Q: What surface of the target does the binder cover?

A: It covers a strongly basic, arginine-rich patch of helix and loop on pullulanase PulA, a type II secretory pathway protein from Roseobacteraceae. All structures and outcomes here are computed by a model, and none comes from an experiment.

Q: Here is the target: MILSPGRQYIFVHIPKTGGTSMALALEARAHRDDILIGDTPKARRRRPRAKALAERAQGRIWKHSTLADLDGALTAEEIAGMFCFCLVRNPWDRVVSYYHWLREQAFDHPAVTLAKAHDFAGFLRQGHTQATLRAWPYARYMRDAGGREHGHFLRLEQLDANMAPLVAHLGFRPEVPHENRSDRRTDHAGYYDAETRAIVAEVCAEDIARFGYRFGAQD

And here is the starting design, a 93-residue minibinder: SPFKAVDDNKGEGEIFDDDGNLLAKGKLEKKSKNSVVIPLDVPSDIKKDIPVREIQIFRNDEGTEAEIDLFDKDGELLYEKVVPAKKVAEFFN

How do they meet?

A: The binder's strands lay acidic side chains, including E67, D69 and E80, against the target's helical K42, R45 and R46. A binder loop, around positions 73 to 76, meets the target's loop residues H31 and R32. Each new design edits the current lead, initially this starting binder, and is compared with it.

Q: What comes of D to E at position 69 with E to Y at position 80?

A: The pair is expected to hurt badly. These strand residues originally form salt bridges, D69 with the target's R46 and E80 with its K42. Tyrosine removes a charge and glutamate lengthens a side chain, but the design has no reliable pose to show which matters.

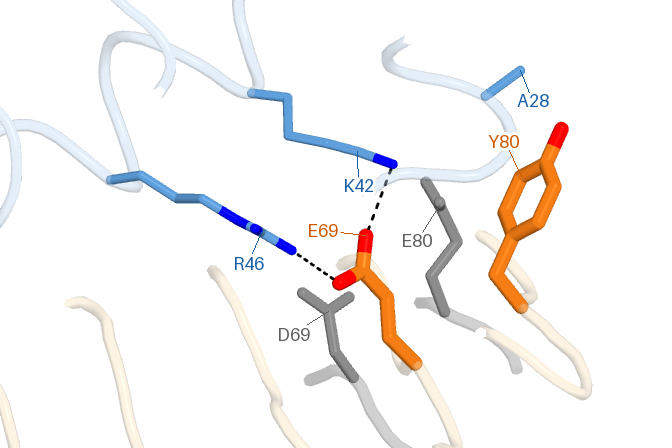
D to E at position 69 and E to Y at position 80 near the target's A28, K42 and R46, with old side chains gray, new ones orange and target residues blue. Only one of the repeated predictions is pictured each time, with dashes for its possible hydrogen bonds; the discussion ignores those that don't recur across predictions.

Q: And E to R at position 67 with F to M at position 71?

A: This is expected to hurt greatly, and the binder's placement becomes uncertain. In the current lead, E67 lies against the target's K42 and R45 and pairs with their charges, while F71 rests on its H31 and R32. Arginine at 67 probably meets repulsion, though losing the ring may also count.

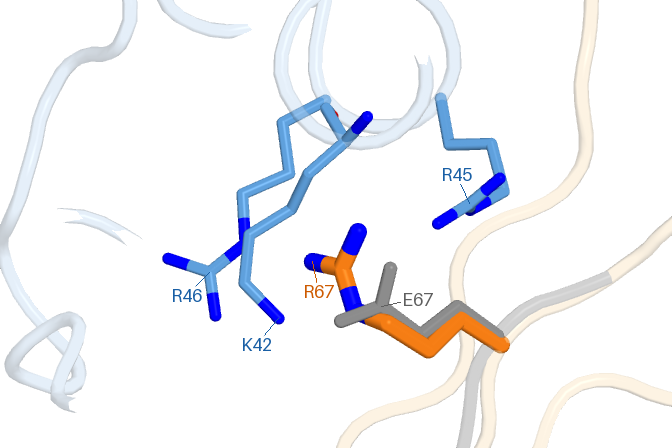
E to R at position 67, overlaid on the earlier pose, with the target's K42, R45 and R46.

Q: Suppose E to R at position 67 comes with L to M at position 77?

A: Again the edits are expected to hurt severely, with no dependable pose. The binder's loop residue L77 only grazes the target's A28 and A30, so the shared charge reversal is the likelier cause.

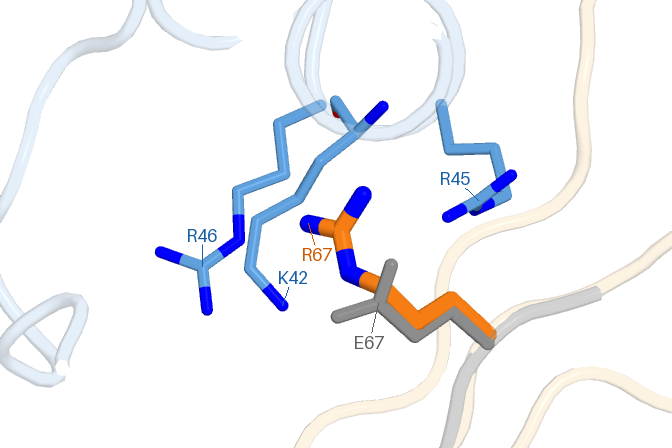
E to R at position 67 beside the target's K42, R45 and R46, placed on the earlier pose.

Q: What about E to D at position 67 and G to T at position 75?

A: They are expected to hurt a great deal, and the model cannot settle on a placement. Aspartate keeps the charge but may fall short of the target's K42 and R45. The binder's G75 normally forms a backbone-to-backbone hydrogen bond with the target's R32, and branched threonine could distort that loop.

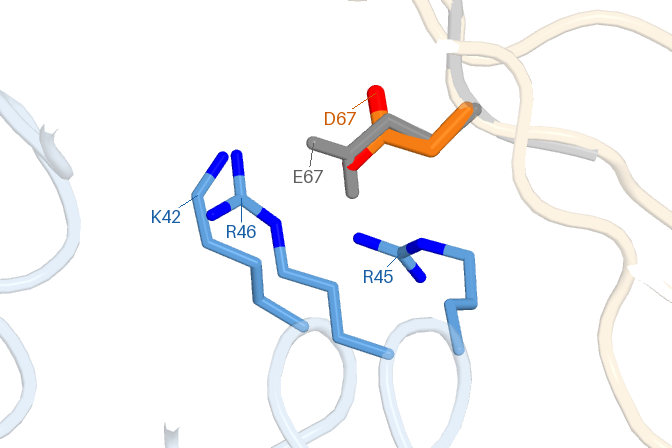
E to D at position 67, superimposed on the earlier pose, with the target's K42, R45 and R46.

Q: How do F to Y at position 58 and E to K at position 65 fare?

A: They are expected to hurt, though less drastically. On the binder's strands, F58 lies against the target's R46 and E65 brushes its R45. Lysine may be unwelcome near arginine, or the added hydroxyl may fit poorly; the pose is too uncertain to say.

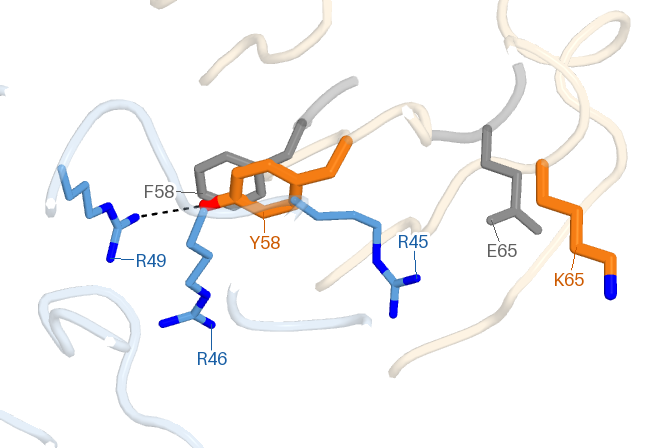
F to Y at position 58 and E to K at position 65 with the target's R45, R46 and R49.

Q: And S to L at position 35 with E to R at position 54?

A: That combination is expected to hurt heavily and yields no trustworthy pose. The binder's small S35 sits against the target's P48, where leucine might crowd. Its E54 lightly touches the target's R32, which might repel another arginine.

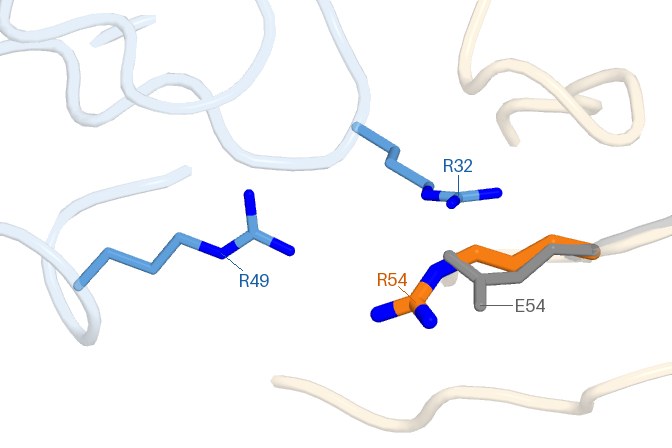
E to R at position 54, set on the earlier pose, with the target's R32 and R49.

Q: What about R to Y at position 59 and D to E at position 61?

A: These edits are expected to help, and the design becomes the current lead. Strand position 59 skims the target's R45 before and after. Loop position 61 trades a salt bridge with the target's K51 for light contact with its R44 and R47. The binder's N34 replaces S35 against the target's P48, and the binder's K73 loses a backbone hydrogen bond to the target's R32. These contacts do not readily explain the gain.

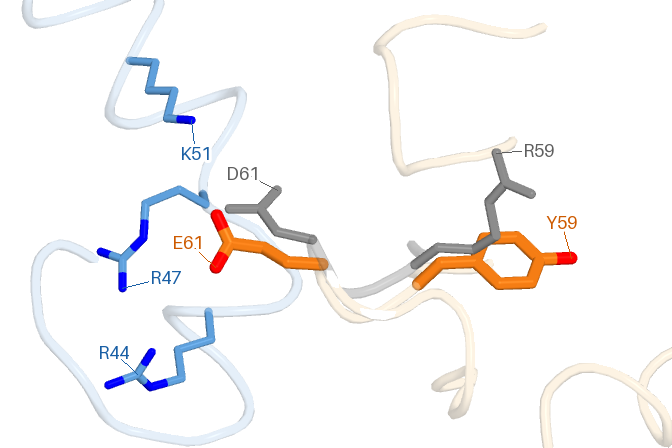
R to Y at position 59 and D to E at position 61 with the target's R44, R47 and K51.

Q: What happens with N to D at position 60 and D to N at position 74?

A: Little change is expected, so neither loop edit is kept. Position 60 still grazes the target's R45, and position 74 keeps its backbone hydrogen bond to the target's H31. The binder's V82 stops resting on the target's R45, apparently at little cost.

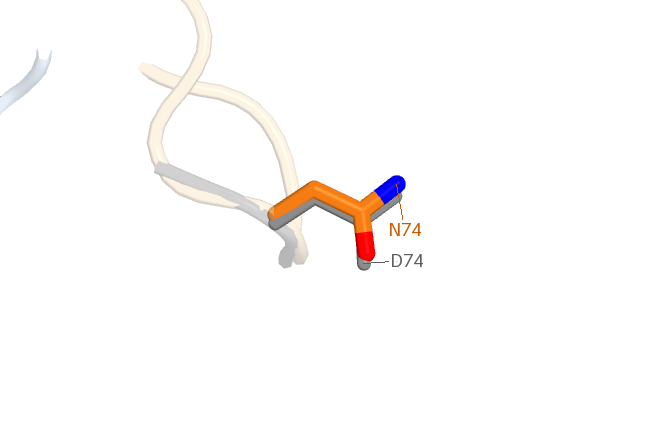
D to N at position 74, with no target residue near enough to draw.

Q: And N to D at position 60 with V to A at position 36?

A: Together they are expected to help, and both enter the current lead. Strand position 36 has no lasting target contact with either side chain, and position 60 remains at the fringe of the target's R45. The binder's N34 gains a hydrogen bond to that arginine's backbone, while its V82 loses contact there. Extra negative charge or a subtle shift in the sheet could contribute, but neither edit is tested alone.

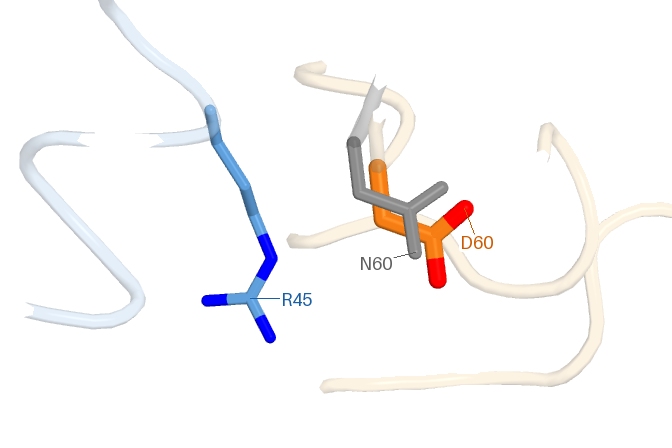
N to D at position 60 beside the target's R45.

Q: What of Q to Y at position 56 and G to E at position 75?

A: They are expected to hurt sharply. The binder's Q56 hydrogen bonds to the target's R49 and R32 backbone, whereas tyrosine only leans on R32. E75 keeps glycine's backbone bond and adds a salt bridge to the target's R32 and a hydrogen bond to its H31, but approaches its like-charged D33. The binder's E54 also pairs with that R32. Meanwhile the binder's F71 and D74 lose their hold on the target's H31, and its E67 loses a salt bridge to the target's R46. The new contacts seem not to repay the disruption.

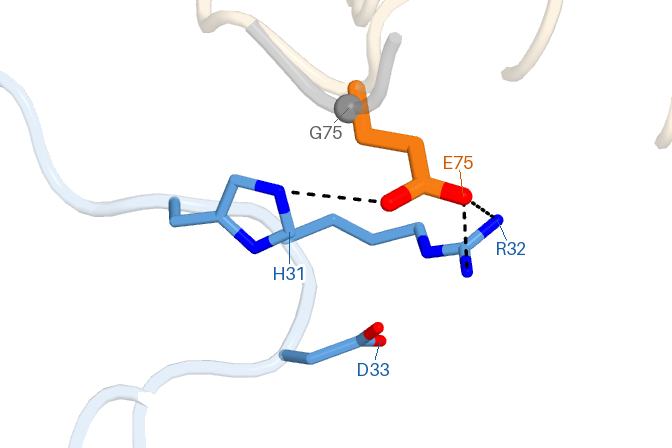
G to E at position 75 with the target's H31, R32 and D33.

Q: How about I to F at position 50 and F to W at position 58?

A: This design is expected to help and takes over as the current lead. Loop position 50 makes no steady target contact either way. Tryptophan, like phenylalanine in the preceding lead, lies against the target's R45, R46 and R49, and its broader ring plausibly suits those arginines, though it cannot take sole credit. The binder's E54 now rests on the target's R32, and its G75 gains a backbone hydrogen bond to the target's H31. The binder's N34 loses its hydrogen bond, and its Q56 retains only the bond to the target's R32 backbone.

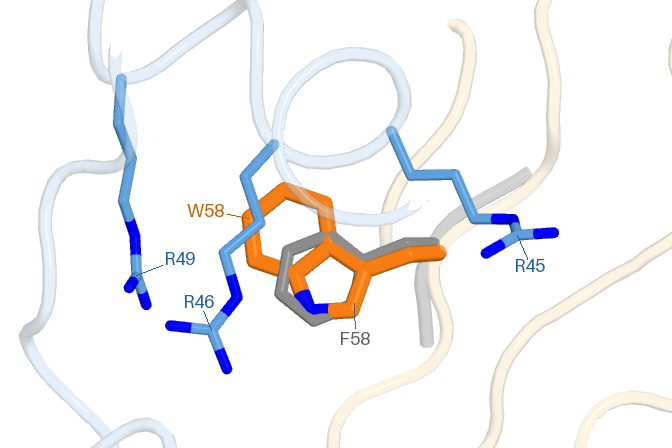
F to W at position 58 with the target's R45, R46 and R49.

Q: And Y to R at position 59 with D to N at position 74?

A: The expected effect is neutral, and the current lead stays. Position 59 still skims the target's R45. Position 74 still bonds to the target's H31 through backbone, which may explain its tolerance, although the binder's G75 loses its own bond there.

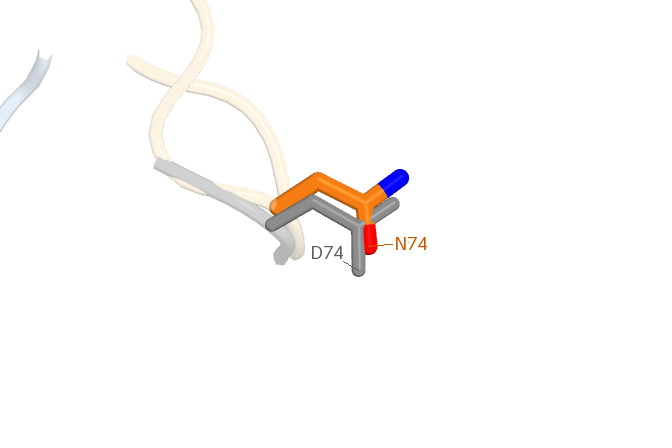
D to N at position 74, without any target residue in drawing range.

Q: What do D to F at position 69 and L to I at position 77 do?

A: They are expected to hurt considerably, leaving the pose unresolved. Phenylalanine cannot replace the salt bridge from the binder's D69 to the target's R46. That seems the likelier problem, since the binder's L77 only brushes the target's A28, R29 and A30.

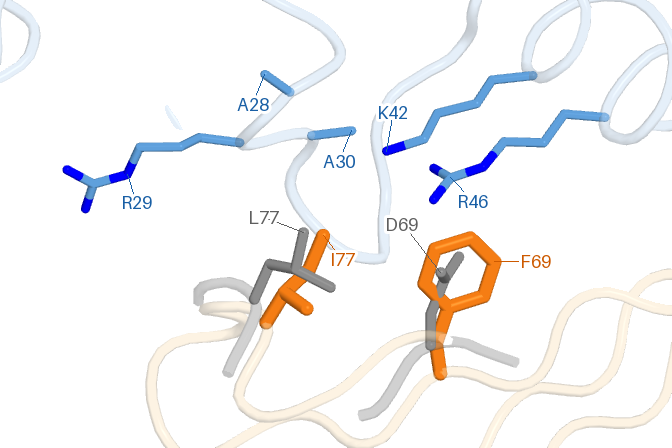
D to F at position 69 and L to I at position 77 with the target's A28, R29, A30, K42 and R46.

Q: And E to R at position 65 with E to A at position 67?

A: These are expected to hurt substantially, and the binder adopts a different pose. Position 65 loses its light contact with the target's R45. Alanine at 67 gives up the packing and salt bridges with the target's K42 and R45, and merely grazes its R29. This suggests that the glutamate helps fix the binder's orientation.

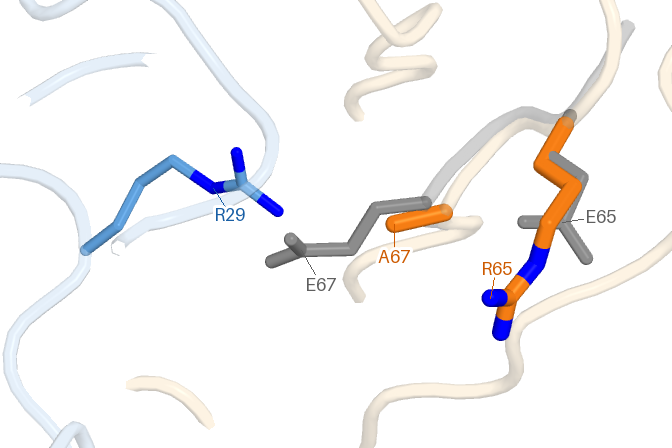
E to A at position 67 and E to R at position 65 with the target's R29, the old binder overlaid on the new pose.

Q: What about D to L at position 8 and Y to R at position 59?

A: They are expected to make little difference and are not kept. Loop position 8 has no steady target contact, and position 59 stays marginal to the target's R45. The binder's E61 and E65 gain salt bridges to the target's K51 and R45, respectively, while the binder's E67 loses packing and its G75 a hydrogen bond.

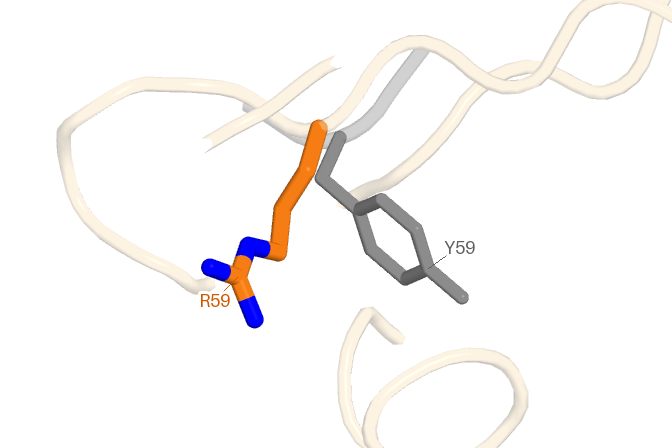
Y to R at position 59, with no target residue close enough to show.

Q: How do Q to W at position 56 and D to Q at position 69 turn out?

A: The design is expected to roughly match the current lead, which remains. Tryptophan packs against the target's R32 instead of bonding to its backbone, and glutamine swaps the salt bridge with the target's R46 for a hydrogen bond. Elsewhere, the binder's N34 regains contacts and its E54 forms a salt bridge with the target's R32, while its E67 loses one with the target's K42. A neutral polar residue can apparently serve at 69, at least in this pairing.

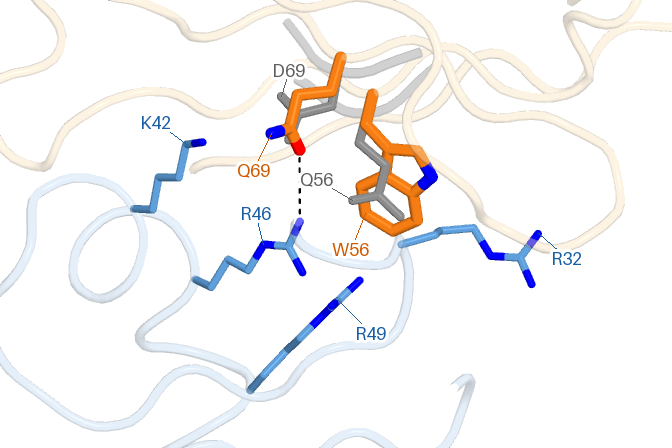
Q to W at position 56 and D to Q at position 69 with the target's R32, K42, R46 and R49.

Q: And E to Q at position 54 with W to K at position 58?

A: The edits are expected to hurt markedly, and no convincing pose emerges. Lysine replaces the ring lying against the target's R45, R46 and R49 with a positive charge, probably inviting repulsion. Neutralizing the binder's E54, which rests on the target's R32, may add to the damage.

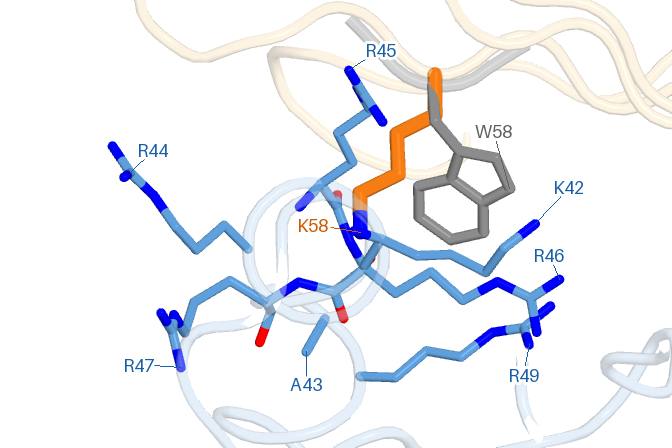
W to K at position 58, laid over the earlier pose, with the target's K42 through R47 and R49.

Q: Which design is best overall?

A: It is the one carrying A36, F50, W58, Y59, D60 and E61. It is predicted to be far better than the start, with a confidently modelled interface.

Its sequence is: SPFKAVDDNKGEGEIFDDDGNLLAKGKLEKKSKNSAVIPLDVPSDIKKDFPVREIQIWYDEEGTEAEIDLFDKDGELLYEKVVPAKKVAEFFN

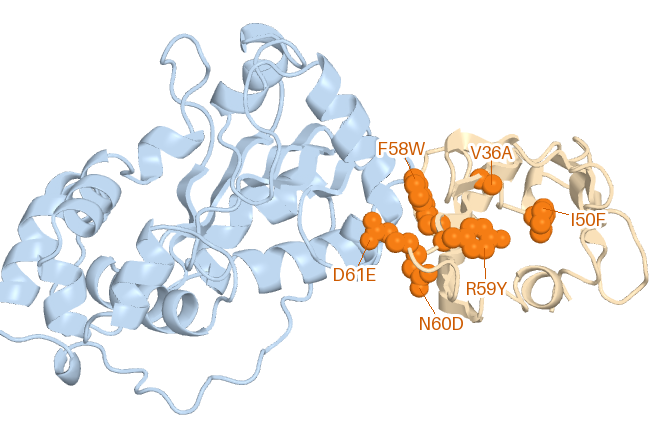
The whole final complex, with the target pale blue, the binder pale orange and side chains that differ from the start as orange spheres.

Q: What does this target want from a binder?

A: The predictions favor an acidic sheet with aromatic rings set against the target's basic side chains. Because edits come in pairs, each preference is an inference. The binder's E67 should face the target's K42 and R45, with E80 also pairing with that lysine and E76 with the target's R7 and R29. Position 69 suits aspartate, or possibly glutamine, opposite the target's R46.

The binder's W58 covers the target's R45, R46 and R49, and its F71 covers the target's H31 and R32. That loop also takes backbone hydrogen bonds involving the binder's Q56, D74 and G75, where 56 and 74 accept some substitution but glycine looks safest at 75.

The predictions disfavor positive charge at binder positions 54, 58, 65 and 67, shortening the glutamate at 67, a nonpolar ring at 69 and added bulk at 75.